# Antibody Fv design against a DUF982 domain-containing protein

Target, a DUF982 domain-containing protein: MLITHGISNHRILGADELAFLCQAFDAACLVNGDPSADAEVMAKAIIVTYERGVTNEKELVEGAILSASARRVDM

Starting Fv, numbered sequentially along each chain: VH: EVQLVESGGGLVKPGGSLRLSCAASGFDYDSYEDHWVRQAPGKGLEWVSSIRSGSGNTYYADSVKGRFTISRDNSGNSLFLQMNSLRVEDTAVYYCARQPGGGGGSNVPNGFDNWGQGTLVTVSS VL: QSVLTQTPSASGTPGQRVTISCSGSRSNIRQLLVYWFQQFPGAAPQLLIYRNDERPSGVPARFSGSKSDTSASLAISGLRSEDEAHYYCAAFDLGLEGYVFGGGTKVTVL

Backbone model:
């Protein structure tokens, strides 16, 4: 899973943290509608944003969707 | 009392190298992330580089990628910036800043909570 | 040109409220936490605001931060002569994978 792969490049996260980030990723994918093209961008946004101190699921999901939308516009 | 002290600045010609050090003392805990931030004379702040505790992930401003290398010693109390292929536009006061750790929990503290006094690097013919 | 845009100067008389703006983008201020720093002449910067609106211990309550969409603001209420300094905003940028600073605002107390 992309979240698990991205998280493994950092220190070991607890099972609750991993589940939370996967939940945010799954929610973002559900809303976004094109999971294969945007999955890597959204997963990266969630991980990086969380590491920078954003811990609210709604904010993580919104950020992932915004990052996916920005990528599509630039394409 | 917590303290960060930079050293290693000086005068160097373009194309030369310098190694900056930042000594940390008085901290009760490991840092979560350390930073170098520079300020050219009369100008604003510019982020240069960061290194994350634990993972060791490093981050660089585009202006220094490939020329500068951030590192920490394994004792955790010294931060370094190796600067190669120096240019006149690298002239600045270099500050180290530390984001203290969150006590080992999952929450990540944010910020540039502590700063050193800076060390001057002058790149000139 | 700084990635984050600040006006270069602001001024007020003692007791007034001064607001400093910081304009960014979707890849930084909209999604990431905003920091503010105060720098007196000849001194290192000091953290003034973190996590958009939180104050470190020792920072007076007359300093407050906020953000809306892609912009952030620092307000200084009850302006005092010791508030004369440069103020910088900063945030992490997802696209650049690094921190970006504003160009700074010099606050003058008249």
């Amino acid at each position: 899973m992309l979240i698990t792969h991205g998280i493994s490049n950092h220190r070991i996260l607890g099972a609750d943290e991993l589940a939370f980030l996967c939940q945010a990723f799954d929610a973002a994918c559900l809303v976004n509608g094109d999971p294969s093209a945007d999955a890597e961008v959204m997963a990266k946004a969630i991980i990086v944003t969380y590491e920078r101190g954003v811990t609210n699921e709604k904010e993580l999901v919104e950020g992932a969707i915004l990052s996916a939308s920005a990528r599509r516009v630039d394409m | 009392e917590v303290q960060l002290v930079e050293s290693g600045g000086g005068l160097v010609k373009p194309g030369g190298s310098l190694r900056l050090s930042c000594a940390a003392s008085g901290f009760d805990y490991d840092s979560y992330e350390d930073h170098w931030v520079r300020q050219a004379p009369g100008k604003g702040l510019e982020w240069v580089s960061s290194i994350r505790s634990g993972s060791g992930n490093t981050y660089y401003a585009d202006s220094v990628k490939g020329r500068f290398t951030i590192s920490r010693d394994n004792s955790g109390n010294s931060l370094f910036l190796q600067m190669n292929s120096l240019r006149v536009e690298d002239t600045a006061v270099y500050y180290c800043a530390r984001q203290p750790g969150g006590g080992g929990g999952s929450n990540v503290p944010n910020g540039f909570d502590n700063w050193g006094q800076g060390t001057l690097v002058t790149v000139s013919s | 040109q700084s990635v984050l845009t600040q006006t270069p100067s602001a001024s007020g008389t003692p007791g007034q409220r001064v607001t400093i703006s910081c304009s960014g983008s979707r890849s930084n201020i909209r999604q990431l936490l905003v920091y503010w720093f105060q720098q007196f002449p000849g001194a290192a910067p000091q953290l003034l605001i973190y996590r958009n609106d939180e104050r470190p211990s020792g920072v007076p309550a007359r300093f407050s931060g906020s953000k809306s969409d892609t912009s952030a603001s620092l307000a200084i209420s009850g302006l005092r002569s010791e508030d004369e300094a440069h103020y910088y905003c900063a945030a992490f940028d997802l696209g650049l994978e690094g921190y970006v600073f504003g160009g700074g605002t010099k606050v003058t107390v008249l």

All structures and binding effects here came from computation, not experiment.

## CDR-H2 and the light-chain face

The first variant paired heavy Gly54Thr with light Leu33Trp. The glycine had no steady contact, and the leucine lay against target Gly53 and Val54. Binding was expected to stay about level. In a different pose, Thr54 grazed target Glu17, while Trp33 covered target Val54, Glu59, Glu62 and Gly63. The ring apparently traded one fit for another, and the starting design remained the template.

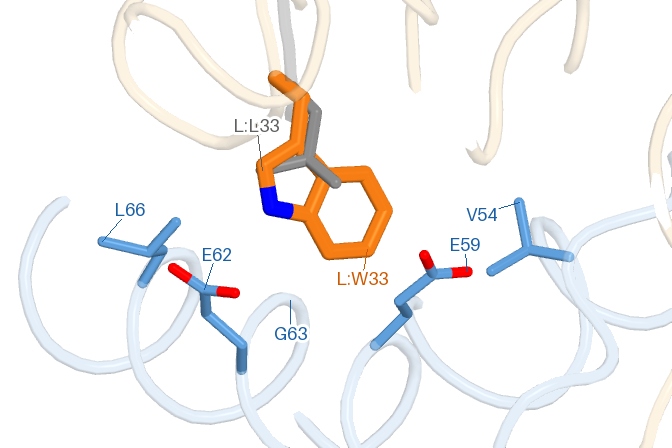
Light Leu33Trp by target Val54, Glu59, Glu62, Gly63 and Leu66, with the old binder laid onto the new pose (old side chain gray, new orange, target blue). Here and below, any dashes link polar atoms that lie close in one sampled model; only those that persist from model to model count as bonds in the text.

Heavy Gly54Arg came next, together with light Leu32Gln, whose leucine had packed against target Thr49 and Arg52. The pair was expected to help and became the template. Arg54 rested on target Ile12, and Gln32 hydrogen-bonded to target Thr49, plausibly suiting that hydroxyl better than leucine had. Heavy Pro109 and light Leu94 also gained packing, while light Gln31 and Tyr99 lost contacts. Neither edit could be credited alone.

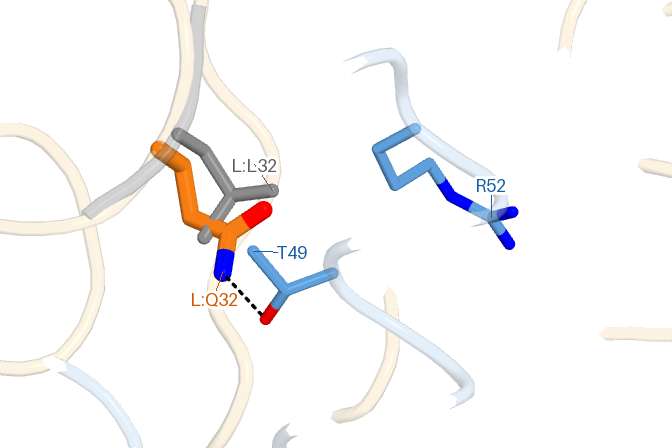
Light Leu32Gln beside target Thr49 and Arg52.

Heavy Gly102Lys altered a residue with no steady contact, and light Leu33Glu replaced the leucine on target Gly53 and Val54. This variant was expected to hurt badly, and no reliable pose emerged. Burying a carboxylate against a nonpolar patch may have been costly, or CDR-H3 may have needed its glycine.

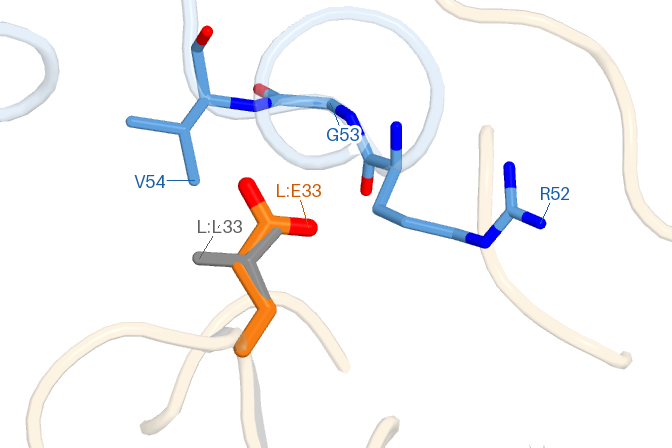
Light Leu33Glu near target Arg52, Gly53 and Val54, with the variant laid onto the template's pose.

Heavy Asn57Asp was combined with light Phe92Val. The asparagine had brushed target Asn9 and His10, and the phenylalanine had packed against target Val48 and Arg52. Here the edits were expected to hurt severely, leaving the placement uncertain. Valine probably could not span the surface the ring had covered, though the added negative charge may have contributed.

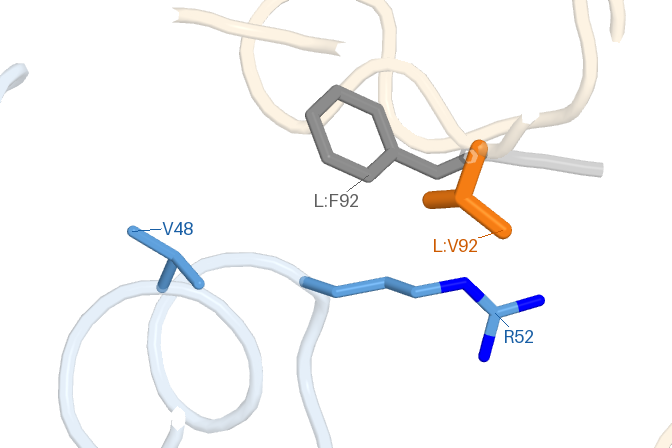
Light Phe92Val beside target Val48 and Arg52.

## CDR-L1 and the central contacts

Heavy Ser106Pro, light Arg30Gly and light Gln31Val came together. Ser106 had no steady partner, Arg30 leaned on target Leu66, and Gln31 skimmed target Thr49, Val54, Gly63 and Ser67. The combination was expected to help, so it became the template. The pose shifted, with Val31 packing against target Glu62 and Gly63, while Pro106 and Gly30 only grazed target Thr55 and Glu59, respectively. Light Arg26 formed a salt bridge with target Glu62, as did light Lys67 with target Glu59. Smaller CDR-L1 side chains may have let those existing charges reach the acidic helix.

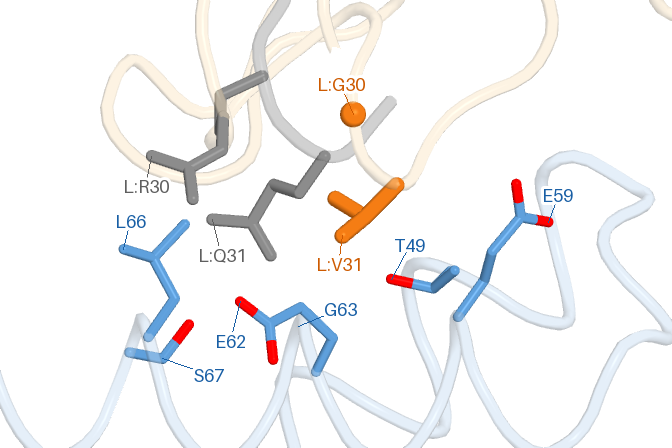
Light Gln31Val and Arg30Gly near target Thr49, Glu59, Glu62, Gly63, Leu66 and Ser67.

Heavy Ser31Asn and Gln99Glu changed residues that had no steady hold on the target. They were expected neither to help nor to hurt, and the template was kept. Neither replacement found a partner, which probably explained the flat result, although heavy Arg52 lost its salt bridge to target Glu51.

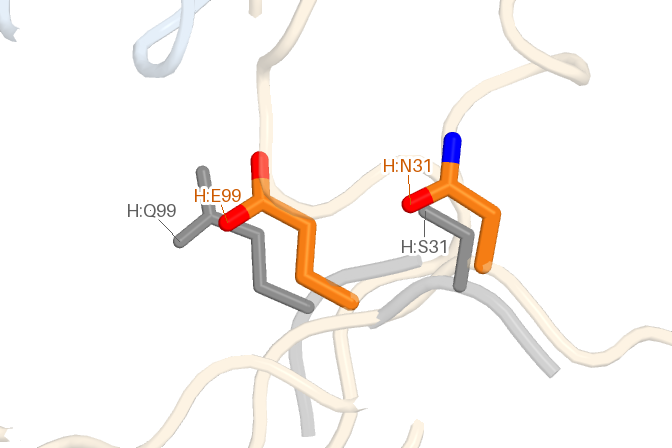
Heavy Ser31Asn and Gln99Glu, with no target residue close enough to draw.

Light Arg51Pro replaced a hydrogen-bond donor to the backbone of target Gly53, and light Tyr99Phe altered a ring that just reached target Arg52. Together they were expected to hurt greatly. Pro51 made no lasting contact, while Phe99 packed against target Arg52 and light Tyr50 bonded to that residue's backbone. These gains seemingly could not offset the lost bond or proline's constraint on CDR-L2.

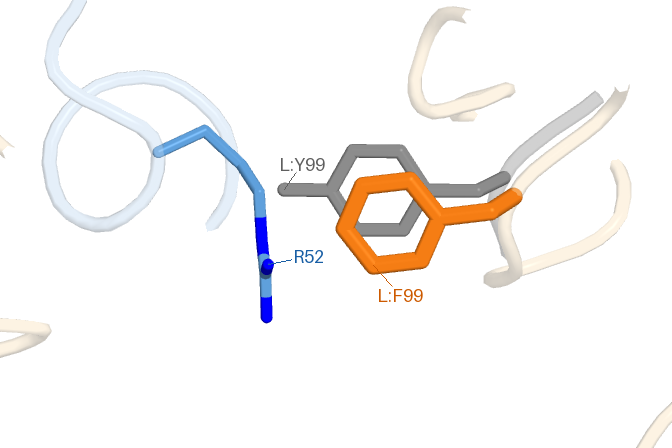
Light Tyr99Phe beside target Arg52.

The next variant carried heavy Gly104Arg, at a glycine grazing target Tyr50, and light Val31Gly, at the valine on target Glu62 and Gly63. It was expected to hurt. Arg104 made backbone hydrogen bonds with target Glu17 and Tyr50 and packed against target Phe20 and Thr55. However, Gly31 only brushed target Thr49 and Val54, and the salt bridges from light Arg26 and Lys67 disappeared. Losing the grip on the acidic helix likely outweighed the new contacts.

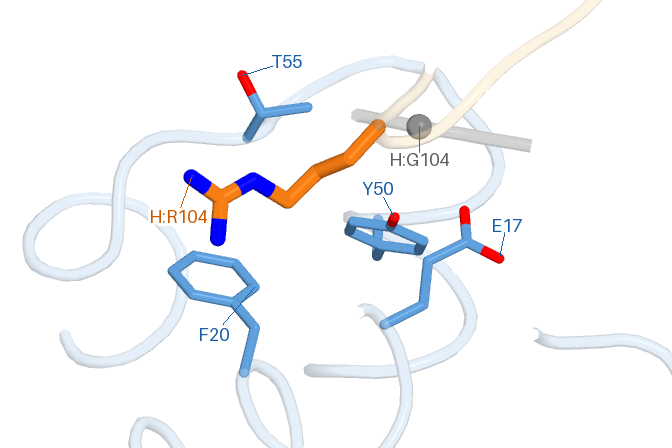
Heavy Gly104Arg among target Glu17, Phe20, Tyr50 and Thr55, with the old binder laid onto the new pose.

Heavy Arg52Phe was tried with light Leu94Asn and Glu97Met. The arginine had been salt-bridged to target Glu51, the leucine had covered target Ala45, Val48 and Gly63, and the glutamate had paired with target Lys44. The set was expected to hurt considerably. Phe52 lay on target Asn9 and His10, Asn94 hydrogen-bonded to target Gly63 and Ser67, and Met97 touched target Ala45. Neutral replacements probably could not compensate for the missing charge pairs, and light Arg51 and Phe92 lost their holds on target Gly53 and Val48, respectively.

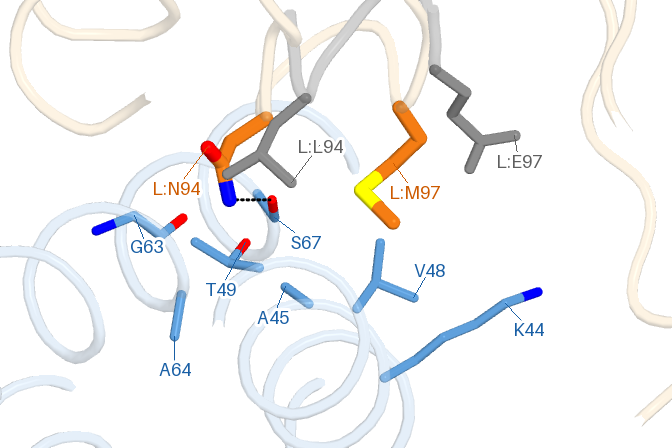
Light Leu94Asn and Glu97Met near target Lys44, Ala45, Val48, Thr49, Gly63, Ala64 and Ser67.

Heavy Pro106Ser restored serine at a position grazing target Thr55, while light Val31Lys put a positive charge where valine had met target Glu62 and Gly63. This was expected to hurt sharply, and it yielded no dependable pose. Despite the nearby acids, lysine may have fitted the close-packed spot poorly. Losing proline could also have loosened CDR-H3.

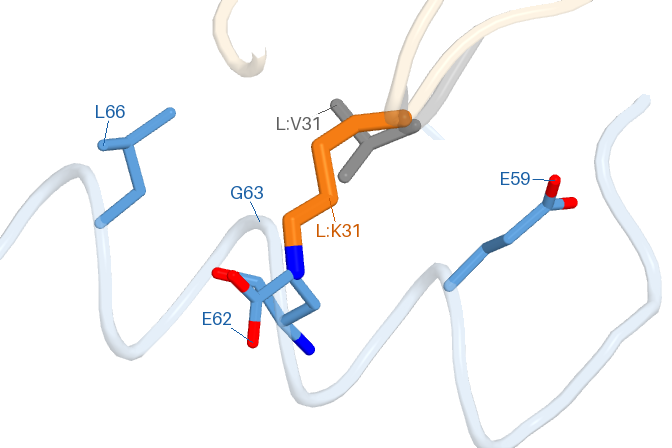
Light Val31Lys near target Glu59, Glu62, Gly63 and Leu66, with the variant laid onto the template's pose.

## CDR-H3 and target Glu51

Heavy Arg52Lys accompanied heavy Gly101Leu. The arginine had packed against and bonded to target Glu51 while sitting near the like-charged target Arg52, and the glycine had no steady contact. These edits were expected to help, and the variant took over as template. Lys52 kept both the salt bridge and the like-charged neighbour, and Leu101 packed against target Asn9, Glu51 and Arg52. Heavy Gln99 now hydrogen-bonded to target Arg52, and heavy Arg54 lay on target His10. Leucine plausibly filled empty space and steadied the loop, though lysine's share was unresolved.

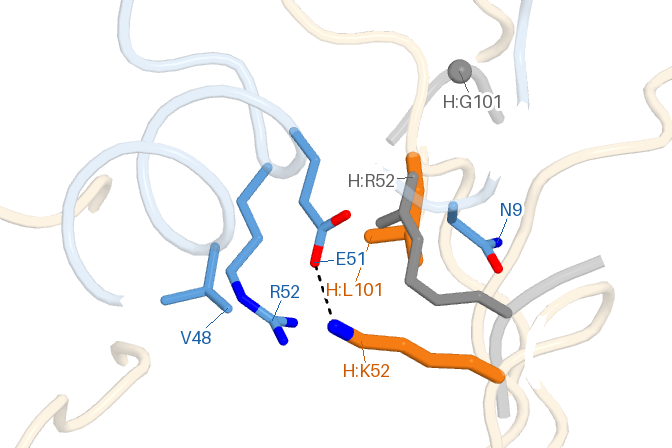
Heavy Arg52Lys and Gly101Leu near target Asn9, Val48, Glu51 and Arg52.

Heavy Gln99Arg, Pro100Trp and Gly103Ala all fell in CDR-H3. Gln99 had bonded to target Arg52, Pro100 had brushed target Glu51, and Gly103 had made a backbone-to-backbone hydrogen bond with that glutamate. The trio was expected to hurt heavily, and the complex could not be modelled reliably. Repulsion from target Arg52, crowding by tryptophan and a changed backbone shape were all possible causes.

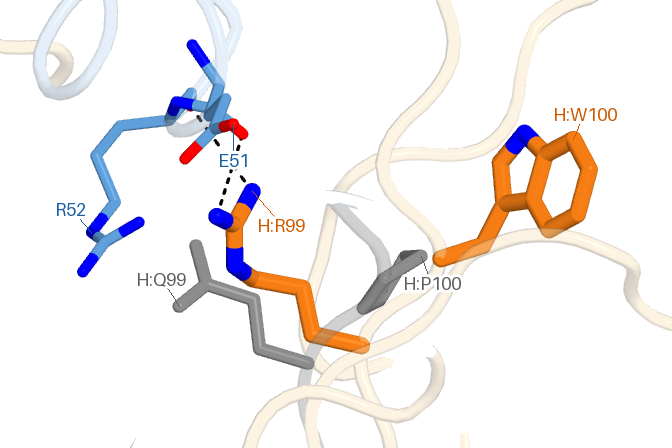
Heavy Gln99Arg and Pro100Trp beside target Glu51 and Arg52.

Heavy Ser53Asn, Leu101Met and Gly102Asn followed. Ser53 had hydrogen-bonded to target Asn9, Leu101 had covered target Asn9, Glu51 and Arg52, and the Gly102 backbone had bonded to target Arg11 and Glu51. The changes were expected to hurt. None of the replacements held a steady contact, and heavy Gln99 and Gly103 lost their hydrogen bonds. CDR-H3 seemed to need a close fit that these side chains disturbed.

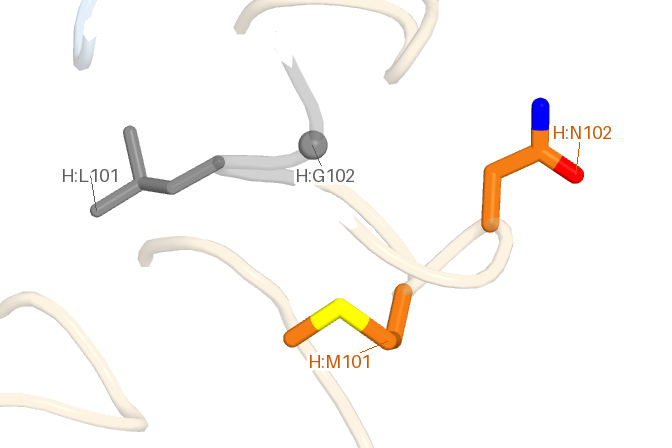
Heavy Leu101Met and Gly102Asn, with the old binder laid onto the new pose and no target residue close enough to draw.

Heavy Leu101Met returned alongside light Ser27Asn and Phe92Tyr. Besides the leucine's packing, Ser27 had grazed target Leu66, and Phe92 had covered target Val48 and Arg52. This combination too was expected to hurt. Both light-chain positions kept their contacts, but Met101 touched only target Glu51 and Arg52. Heavy Gln99 lost its bond to target Arg52, and heavy Gly102 and Gly103 lost theirs to target Glu51. Similar losses in both methionine variants suggested that branched leucine supported the loop better.

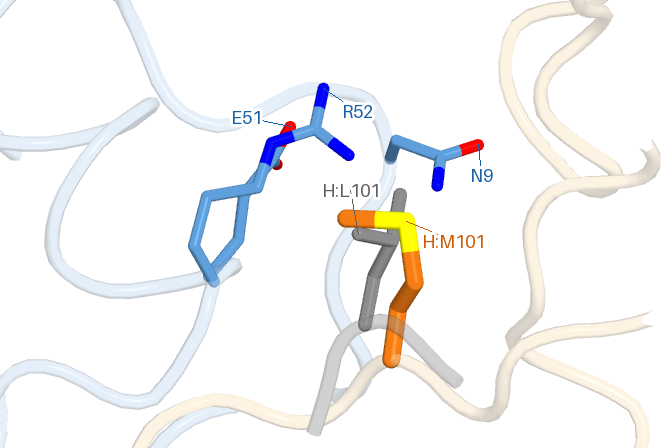
Heavy Leu101Met beside target Asn9, Glu51 and Arg52.

## Around target Arg52 and Gly63

Heavy Gln99Lys replaced the glutamine bonded to target Arg52, and light Leu33Ile reshaped the side chain on target Gly53 and Val54. The two were expected to hurt. Ile33 kept the same partners, whereas Lys99 hardly reached target Arg52. Exchanging a hydrogen-bond acceptor for a like charge was the likelier cause, consistent with the Gln99Arg variant.

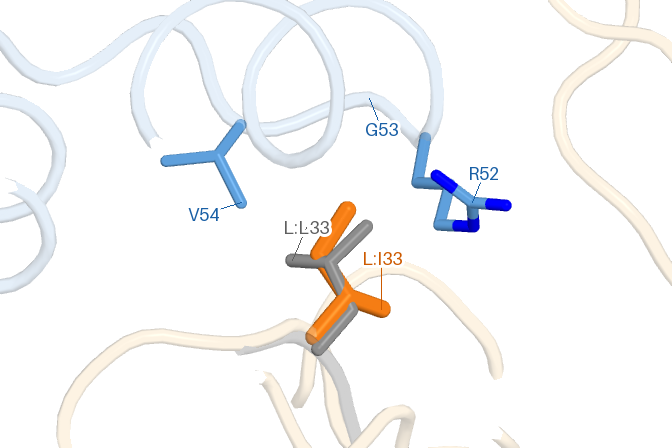
Light Leu33Ile beside target Arg52, Gly53 and Val54.

Light Val31Tyr, Phe92Trp and Leu94Trp introduced larger rings. Val31 had packed against target Glu62 and Gly63, Phe92 against target Val48 and Arg52, and Leu94 against target Ala45 and Gly63. The variant was expected to hurt a great deal. Tyr31 added target Leu66, Trp92 lost target Val48, and Trp94 moved onto target Leu66, Ser67 and Ala70. The salt bridges from light Arg26 and Lys67 and the heavy Gln99 hydrogen bond vanished, perhaps because the bulk held the binder away from the helices.

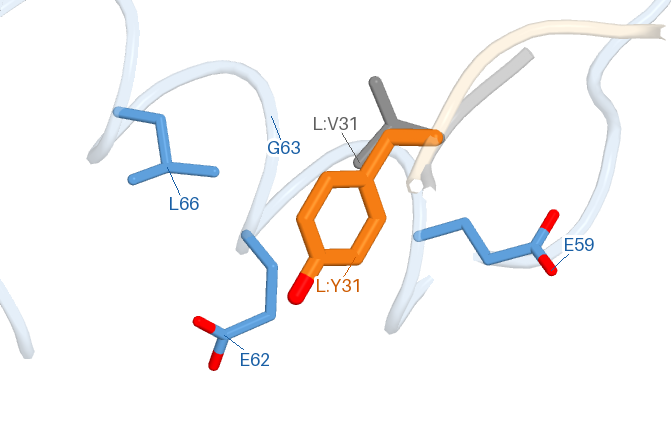
Light Val31Tyr near target Glu59, Glu62, Gly63 and Leu66.

## The resulting interface

The best design carried heavy Arg52Lys, Gly54Arg, Gly101Leu and Ser106Pro, with light Arg30Gly, Gln31Val and Leu32Gln. It was predicted to bind far better than the start, through a confidently modelled interface.

Its sequence: VH: EVQLVESGGGLVKPGGSLRLSCAASGFDYDSYEDHWVRQAPGKGLEWVSSIKSRSGNTYYADSVKGRFTISRDNSGNSLFLQMNSLRVEDTAVYYCARQPLGGGGPNVPNGFDNWGQGTLVTVSS VL: QSVLTQTPSASGTPGQRVTISCSGSRSNIGVQLVYWFQQFPGAAPQLLIYRNDERPSGVPARFSGSKSDTSASLAISGLRSEDEAHYYCAAFDLGLEGYVFGGGTKVTVL

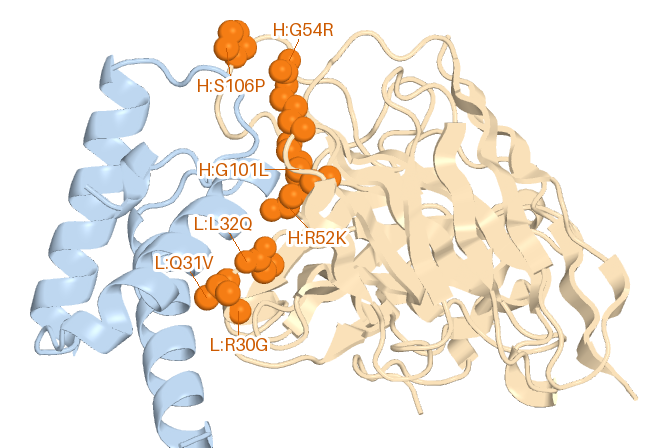
The whole final complex, with the target pale blue, the binder pale orange and side chains that differ from the start as orange spheres.

Because edits always came in groups, the preferences at single positions remained inferences. The predictions favored a close fit around target Glu51 and Arg52. That meant a positive side chain at heavy 52 for the glutamate, heavy Glu33 and neutral Gln99 for the arginine, and heavy Leu101 packed against both. Glycines at heavy 102 to 104 supplied backbone bonds to target Arg11, Tyr50 and Glu51, while heavy Ser31 and residues 53 to 55 held target Asn9.

On the light chain, the predictions favored moderately sized hydrophobic side chains: Val31 and Leu94 at target Gly63, Leu33 on target Gly53 and Val54, and Phe92 across target Val48 and Arg52. Polar partners surrounded them, with light Gln32 on target Thr49 and light Arg51 on the target Gly53 backbone. Light Arg26, Lys67 and Glu97 paired with target Glu62, Glu59 and Lys44, respectively.

The predictions disfavored variants with a positive charge at heavy 99, methionine at heavy 101, replacements for the glycines at heavy 102 to 104, charges at light 31 or 33, or several large rings against the helices. New contacts tended not to pay when they came at the expense of the salt bridges or backbone hydrogen bonds.